# Substitutions in a minibinder against the reductase component of p-hydroxyphenylacetate 3-hydroxylase

The target is the reductase component of p-hydroxyphenylacetate 3-hydroxylase from Pseudomonadota.

Target sequence: MTDVSSAMPAQEDEARQFRRTLAMFATGVAVITSERADGSPIGITVASFNSVSLDPPLVLFSVDRRCLSLDDLRAARRYTVNVLDESQRETSNRFATARGNKWDGVSFAGEGVGRLPGALAAFECESHAQHDGGDHVIFVGRVVRHAARHDGRPLIFFGGRYCSLDTTPVAA

Starting binder sequence: MTREEIIELLFDRIDEAAEEYPDDHLEQIDRAEDALREIKEDPELDVDEDLDKELKKIILNYLLIAYQR

Modelled complex:
């Protein structure tokens, strides 16, 4: 408990409210994987993946400028967007933190840069563009290969929580 | 308390938040930000501008899912 003089500042309260409002937009969860110049792997969890274009085939995600992997990811010519399956909450948490060795026991599936086993979908990208997004960098990737599993369900992030997709029809 | 001990204190508070709110990542962020404010407001703790930046960076990089919308 803060003392009386340390009530939460109005600007900090506004940021908490904004995060909570943003959290009402349900998203999938993705892990961006790539390689550094020295060959060591990059992996970072995002909830900012979206489509951009069919022709050319483009996707986007954004990464906070304070993220430790940002500079290495900005330098990467290629990266993969791994859309997570509902069973992959541990994978999401692993790449959502700087703690520990993210890559202990991780193996890659398929060809290209960093497809994670069990992913619901993967988009292998060449770096196409990067744009200023305020406290984030917006990455636009040109998709050169993609794949999906049709026997899984997505990991969902909503209200600050990991959720599963309920496919029950919305009641009439 | 040393710089390293202050950093460890923040990590302990992040861990406590994850234990208390294991499924609520917005609460985890709020508790971590509260802990940082408490650390900065404690007159016995010496938090200069460089340490403040480092502590904020720790919170972000430990709770990425909620920050990277």
């Amino acid at each position: 408990m803060t003392d009386v003089s340390s009530a939460m500042p109005a600007q900090e309260d506004e940021a908490r409210q904004f995060r909570r409002t943003l959290a009402m937009f349900a998203t999938g969860v993705a892990v961006i994987t790539s390689e550094r110049a020295d060959g060591s792997p990059i992996g970072i969890t995002v909830a900012s993946f979206n489509s951009v274009s069919l022709d050319p085939p483009l996707v986007l995600f954004s990464v906070d400028r304070r993220c430790l992997s940002l500079d290495d990811l900005r330098a990467a010519r290629r990266y993969t967007v791994n859309v997570l399956d509902e069973s992959q909450r541990e994978t999401s948490n692993r790449f959502a933190t700087a703690r520990g060795n993210k890559w202990d026991g991780v193996s890659f599936a398929g060809e290209g840069v960093g497809r994670l086993p069990g992913a619901l979908a993967a988009f292998e990208c060449e770096s196409h563009a990067q744009h200023d997004g305020g406290d984030h960098v917006i990455f636009v990737g040109r998709v050169v290969r993609h794949a999906a599993r049709h026997d899984g369900r997505p990991l969902i992030f909503f209200g600050g929580r990991y959720c599963s997709l309920d496919t029950t029809p919305v009641a009439a | 308390m040393t710089r390293e001990e202050i950093i460890e204190l923040l990590f302990d508070r992040i861990d406590e938040a994850a234990e208390e709110y294991p499924d609520d990542h917005l609460e985890q962020i709020d508790r971590a930000e509260d802990a940082l404010r408490e650390i900065k407001e404690d007159p016995e703790l010496d938090v200069d501008e460089d340490l403040d930046k480092e502590l904020k960076k720790i919170i972000l990089n430990y709770l990425l899912i909620a920050y990277q919308r």

All structures and outcomes described here are computed predictions, and none has been confirmed by experiment.

## 1. Y62N

Binder Y62, in helix 3, rests against target A98 and R99. The mutant scores above the starting sequence and becomes the working design. N62 hydrogen-bonds to the backbone of target A98, and binder F11 now meets target R99. A small amide probably suits this loop backbone better than a bulky ring.

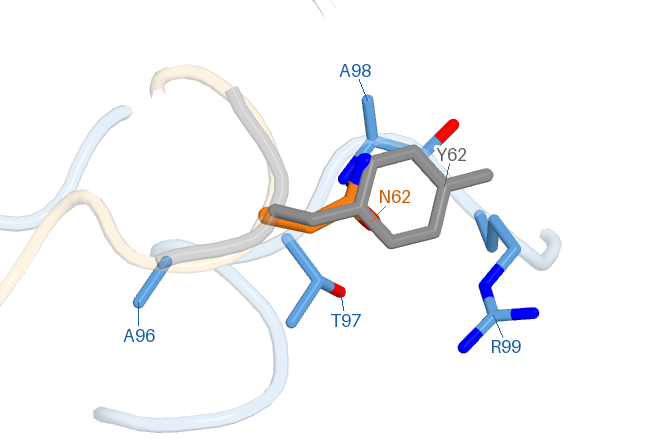
Y62N beside target A96 to R99, with the old side chain gray, the new one orange and target residues blue. Throughout, dashed lines are the polar contacts of just the one model drawn; the description keeps to bonds found in a majority of the models.

## 2. E33Y

In binder helix 2, E33 forms salt bridges with target R16 and R19. Tyrosine here scores level with the working design and is not kept. Y33 lies against target E12, and this packing may offset the lost charge pairs.

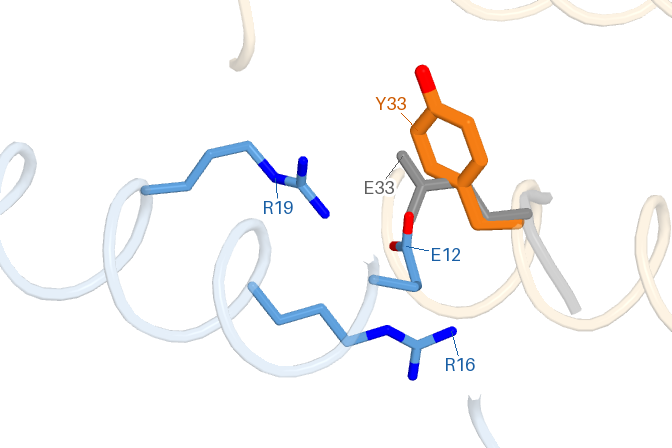
E33Y with target E12, R16 and R19.

## 3. L26Y+N61Y

Binder L26, in helix 2, touches target R20 and G160, while binder N61, in helix 3, hydrogen-bonds to the target backbone at R66, L68 and A98. The pair scores far below the working design and is dropped. Neither tyrosine can be placed reliably. Crowding is plausible, but there are no contacts to show which ring is responsible.

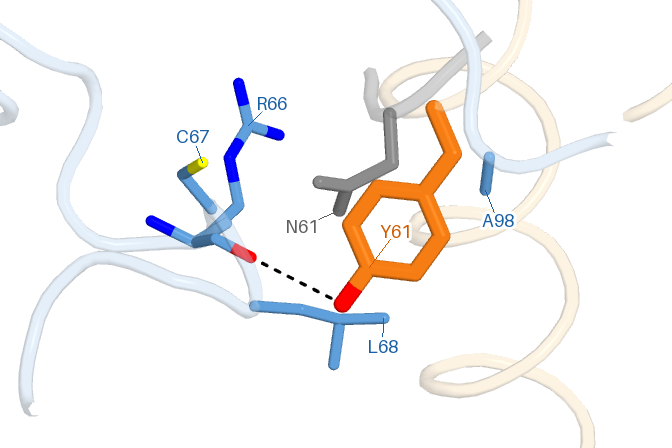
N61Y with target R66, C67, L68 and A98.

## 4. N61D+Q68N

Binder N61 bonds to the target backbone at R66, L68 and A98, and Q68, in the binder's C-terminal loop, does so at T45, A47 and D64. This mutant scores below the working design, which stands. N68 retains its bonds, but D61 loses the one to target R66. Aspartate's side chain cannot donate a hydrogen bond, a possible cause, although the shortening at position 68 may contribute.

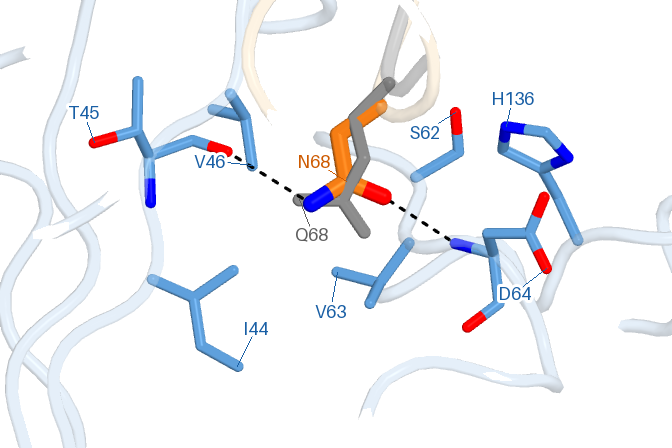
Q68N among target T45, V46, V63 and D64.

## 5. F11Y

F11, in binder helix 1, leans on target R99. The substitution makes no appreciable difference, and phenylalanine stays. Y11 has the same contact, suggesting that the hydroxyl adds little to the ring's packing.

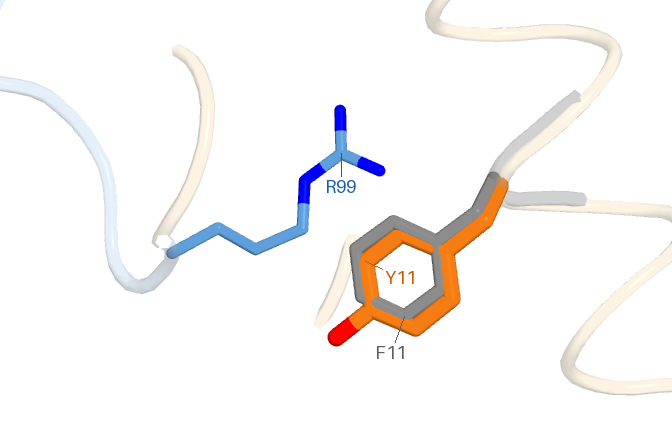
F11Y next to target R99.

## 6. R69Q

The binder's last residue, R69, hydrogen-bonds to the backbone of target L22 and F25. Glutamine scores on a par with it and is not adopted. Q69 settles against target A47 and F157 instead, so the chain end seems able to trade one set of contacts for another.

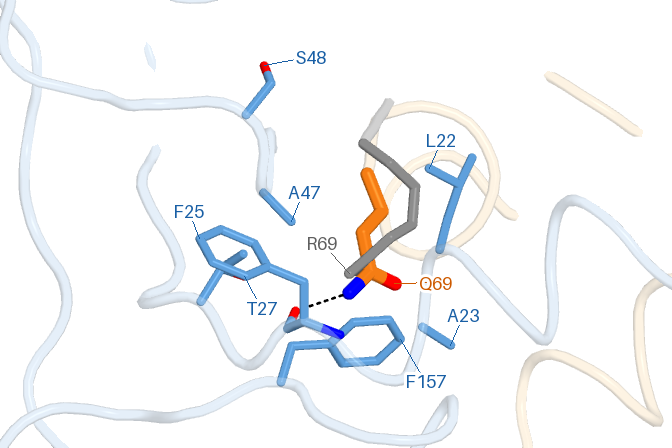
R69Q with target L22, F25, A47 and F157.

## 7. D15E

Binder D15, in helix 1, forms a salt bridge with target R99. The mutant scores about even with the working design, which is retained. E15 preserves the bridge, which apparently tolerates either length of acid.

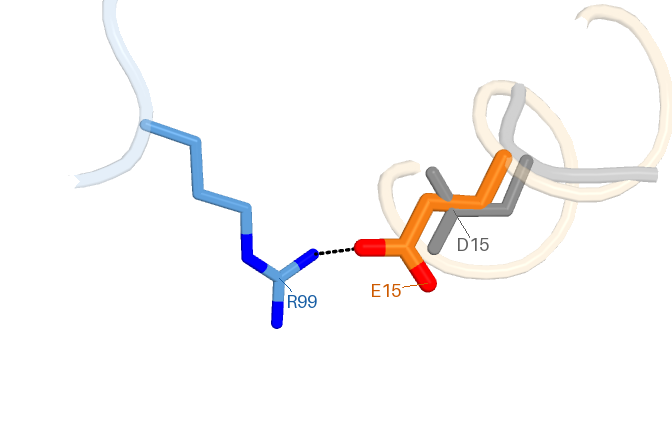
D15E beside target R99.

## 8. R37W

R37, in binder helix 2, touches target M8, pairs with target E12 and sits near the like charge of target R16. With tryptophan the result is essentially unchanged, and R37 remains. W37 lies on target M8 and P9; nonpolar contact and reduced repulsion may balance the missing salt bridge.

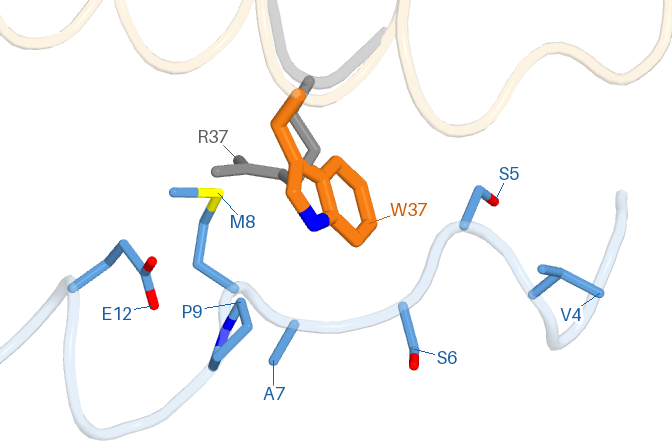
R37W with target M8, P9 and E12.

## 9. R37K

Lysine replaces the same binder arginine, which contacts target M8 and E12. It scores level with the working design and is not carried forward. K37 has no lasting contact with the target, implying that this position contributes little overall.

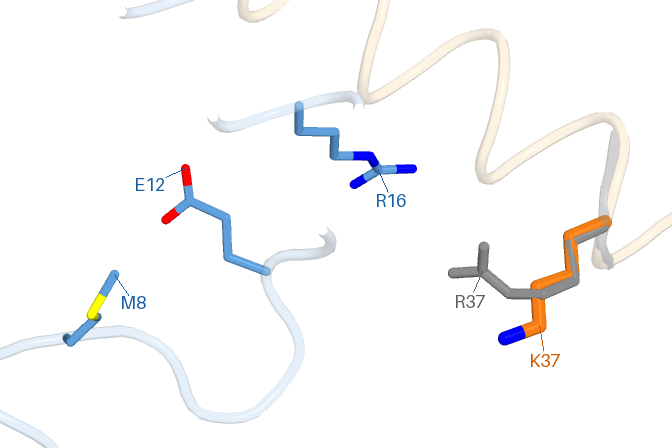
R37K with target M8, E12 and R16.

## 10. H25D

At the start of binder helix 2, H25 nestles against target F157 and Y162 and hydrogen-bonds to the backbone of target G160. The mutant scores below the working design and is discarded. D25 keeps the F157 contact and the main-chain bond to G160, but loses Y162 and the side-chain bond. This aromatic patch likely prefers a ring to a short, charged group.

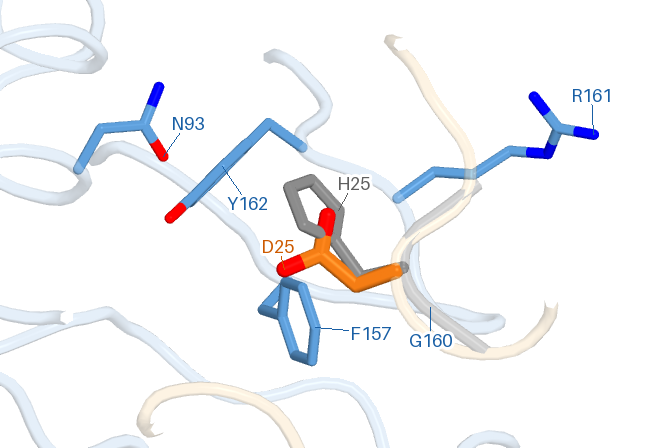
H25D with target F157, G160 and Y162.

## 11. I29A+A66V

Binder I29, in helix 2, contacts target R19, and binder A66, in the C-terminal loop, only grazes target F157. Together the substitutions score above the working design, and both are carried forward. A29 hardly reaches target R19, which binder V66 and L26 now contact. Moving bulk from helix to loop may accommodate that arginine better, though neither substitution is tested alone.

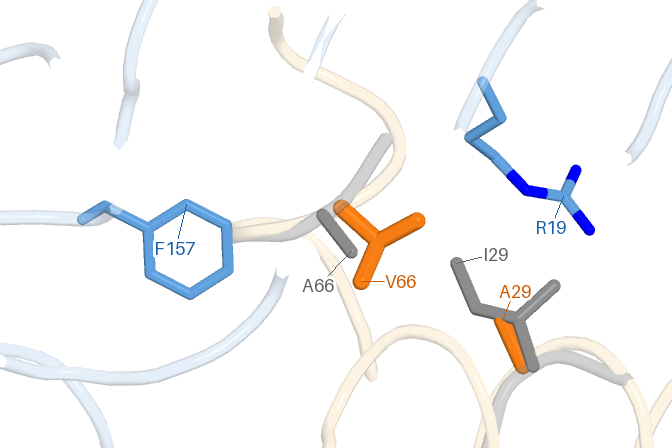
I29A+A66V with target R19 and F157.

## 12. D30E+L63V

D30, in binder helix 2, forms salt bridges with target R16, R19 and R20, and binder loop residue L63 shares a main-chain hydrogen bond with target A96. The mutant scores below the working design and is set aside. E30 keeps only the bridge to R20, and V63 loses the bond to A96. Either loss could explain the decline; the longer acid may fit poorly among the arginines.

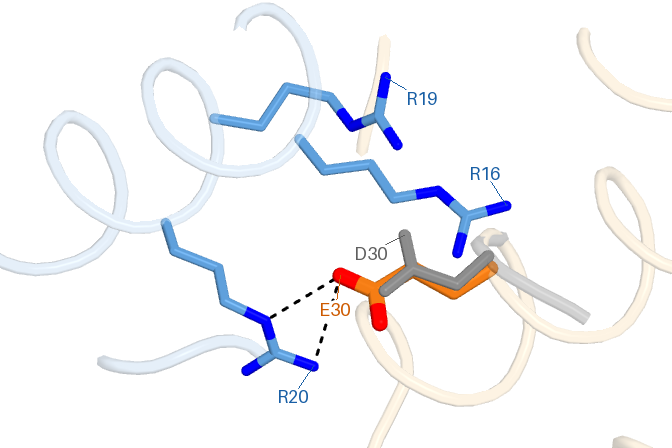
D30E among target R16, R19 and R20.

## 13. F11L+K57R

Binder F11 touches target R99, and K57, in binder helix 3, touches target R66. The pair scores much like the working design, so neither is kept. L11 still meets R99, while R57 adds a hydrogen bond to the R66 backbone and contact with target L68. Bonds to the target backbone from binder N62 and L63 disappear, perhaps cancelling these gains.

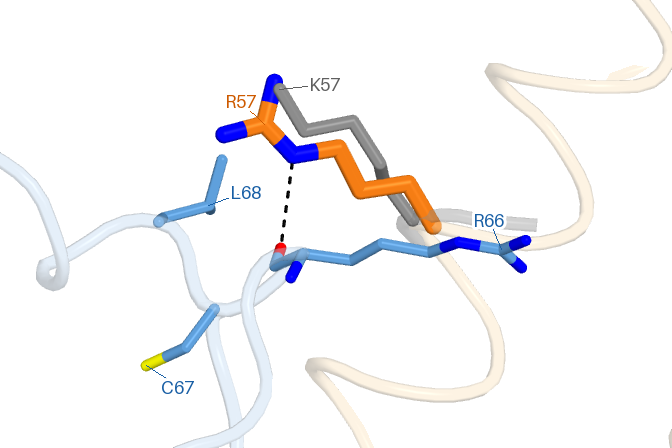
K57R with target R66, C67 and L68.

## 14. L64F+R69F

In the binder's C-terminal loop, L64 fits against target I44 and A96, and R69 bonds to the backbone of target L22 and F25. This mutant scores far below the working design and is rejected. F64 adds contact with target C67, and F69 gives up arginine's bonds and lies against target L22 and H136. Binder I65 and Q68 both lose contacts with target T45, so the rings may displace the loop. Since R69Q is tolerated, losing the arginine is unlikely to be the whole cause.

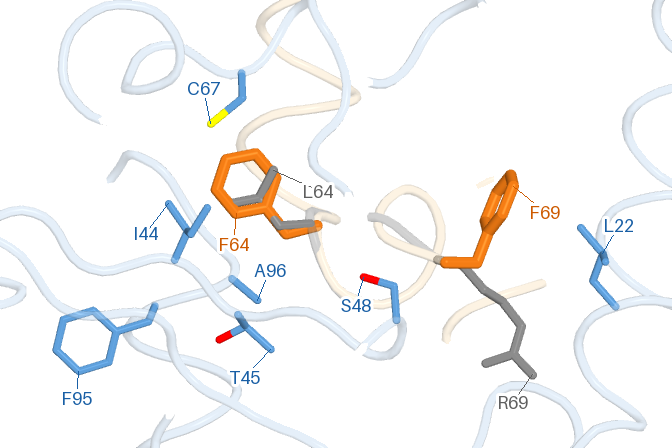
L64F+R69F with target L22, I44, T45, C67 and A96.

## 15. D34Y+I65L

Binder D34, in helix 2, pairs with target R16, and binder loop residue I65 sits among target V29, T45, F157 and Y162. The working design scores above this mutant and stays. L65 keeps those neighbors and adds target A47, whereas Y34 merely brushes target A7. Target R16 loses its salt bridges to binder positions 33 and 34, a likely cost, though leucine's different shape may also matter.

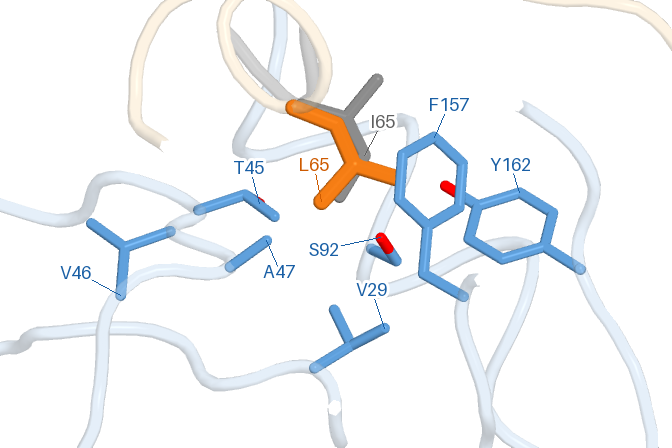
I65L among target V29, T45, A47, F157 and Y162.

## 16. Y67R

The main chain of binder loop residue Y67 hydrogen-bonds to target H136. Arginine here scores below the working design and is not retained. R67 keeps that bond and gains a salt bridge with target D64, but comes close to target R19. Repulsion, along with packing lost by binder I65 and Q68, probably outweighs the new bridge.

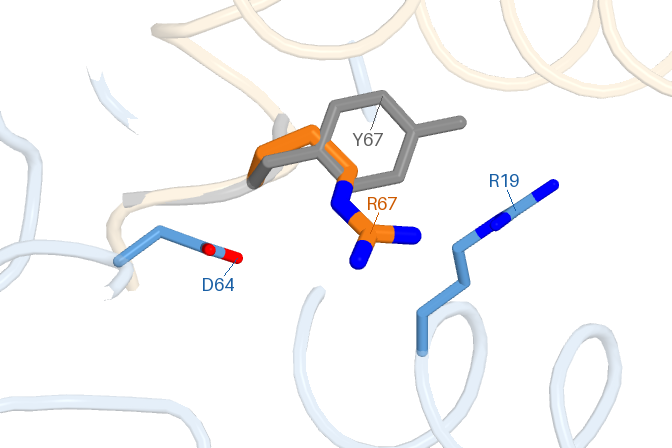
Y67R with target R19 and D64.

## 17. A29K

Binder A29 makes only marginal contact with target R19. The lysine mutant scores below the working design, and alanine stays. K29 reaches R19 but brings positive charge near it and target R16, and binder D30 and E33 lose their bridges to R19. Both its charge and its length may disturb this network.

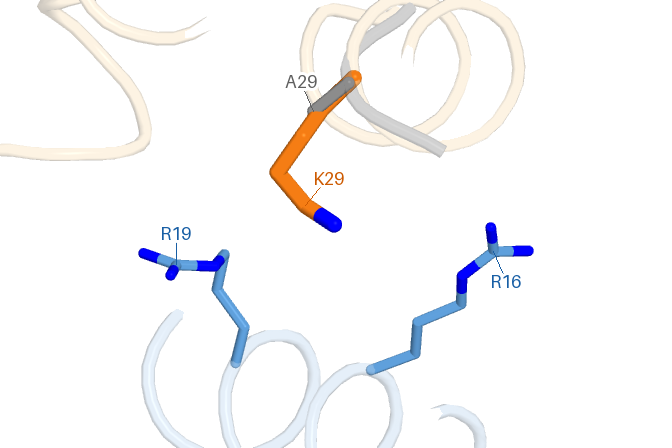
A29K with target R16 and R19.

## 18. D23E+A29Q

D23, in the loop before binder helix 2, pairs with target R89, while binder A29 lies at the edge of target R19. The combination scores far below the working design and is dropped. E23 keeps its salt bridge and Q29 rests on R19, while binder P22 loses its bond to R89 and binder L60 and N61 lose contact with target C67. Bulk at position 29 may be unfavorable, but the contacts do not explain so large a fall.

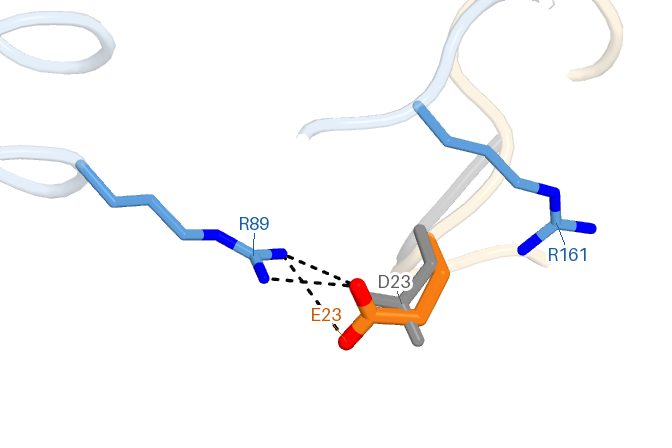
D23E with target R89 and R161.

## Final design and target preferences

The best design overall carries I29A+Y62N+A66V, scores far above the starting sequence and has a confidently predicted interface.

Final binder sequence: MTREEIIELLFDRIDEAAEEYPDDHLEQADRAEDALREIKEDPELDVDEDLDKELKKIILNNLLIVYQR

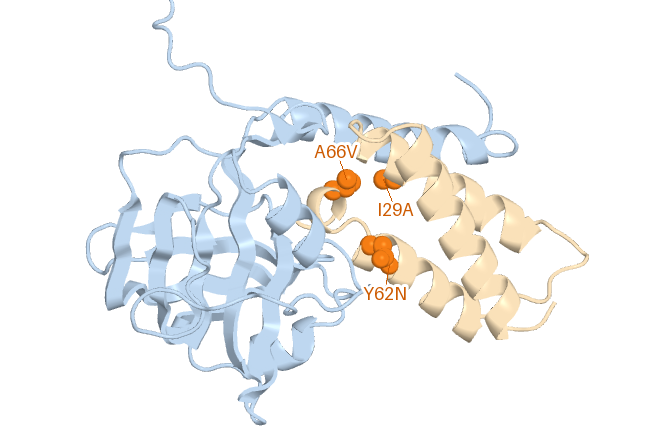
The final complex, with the target pale blue, the binder pale orange and the side chains of I29A+Y62N+A66V as orange spheres.

The predictions favor an acidic face on binder helix 2, where E27, D30, E33 and D34 meet target R16, R19 and R20. Aspartate at position 30 reaches the whole arginine cluster, whereas E33 is replaceable. Near target R19, they favor a small residue at binder position 29 together with valine at 66, and disfavor positive charge at 29 or 67.

Target F157 and Y162 are best matched by a ring at binder position 25 and a branched nonpolar residue at 65. Along the exposed target backbone, the preferred binder side chains are the amides N61, N62 and Q68, with L64 providing compact packing against target I44 and A96.

Binder positions 11, 15, 37 and 57 tolerate the alternatives tried, and 69 accepts glutamine. For predicted binding, tyrosine at 62 is best avoided, as are the paired aromatic substitutions at 26 and 61 or at 64 and 69, although the blame within each pair is unresolved.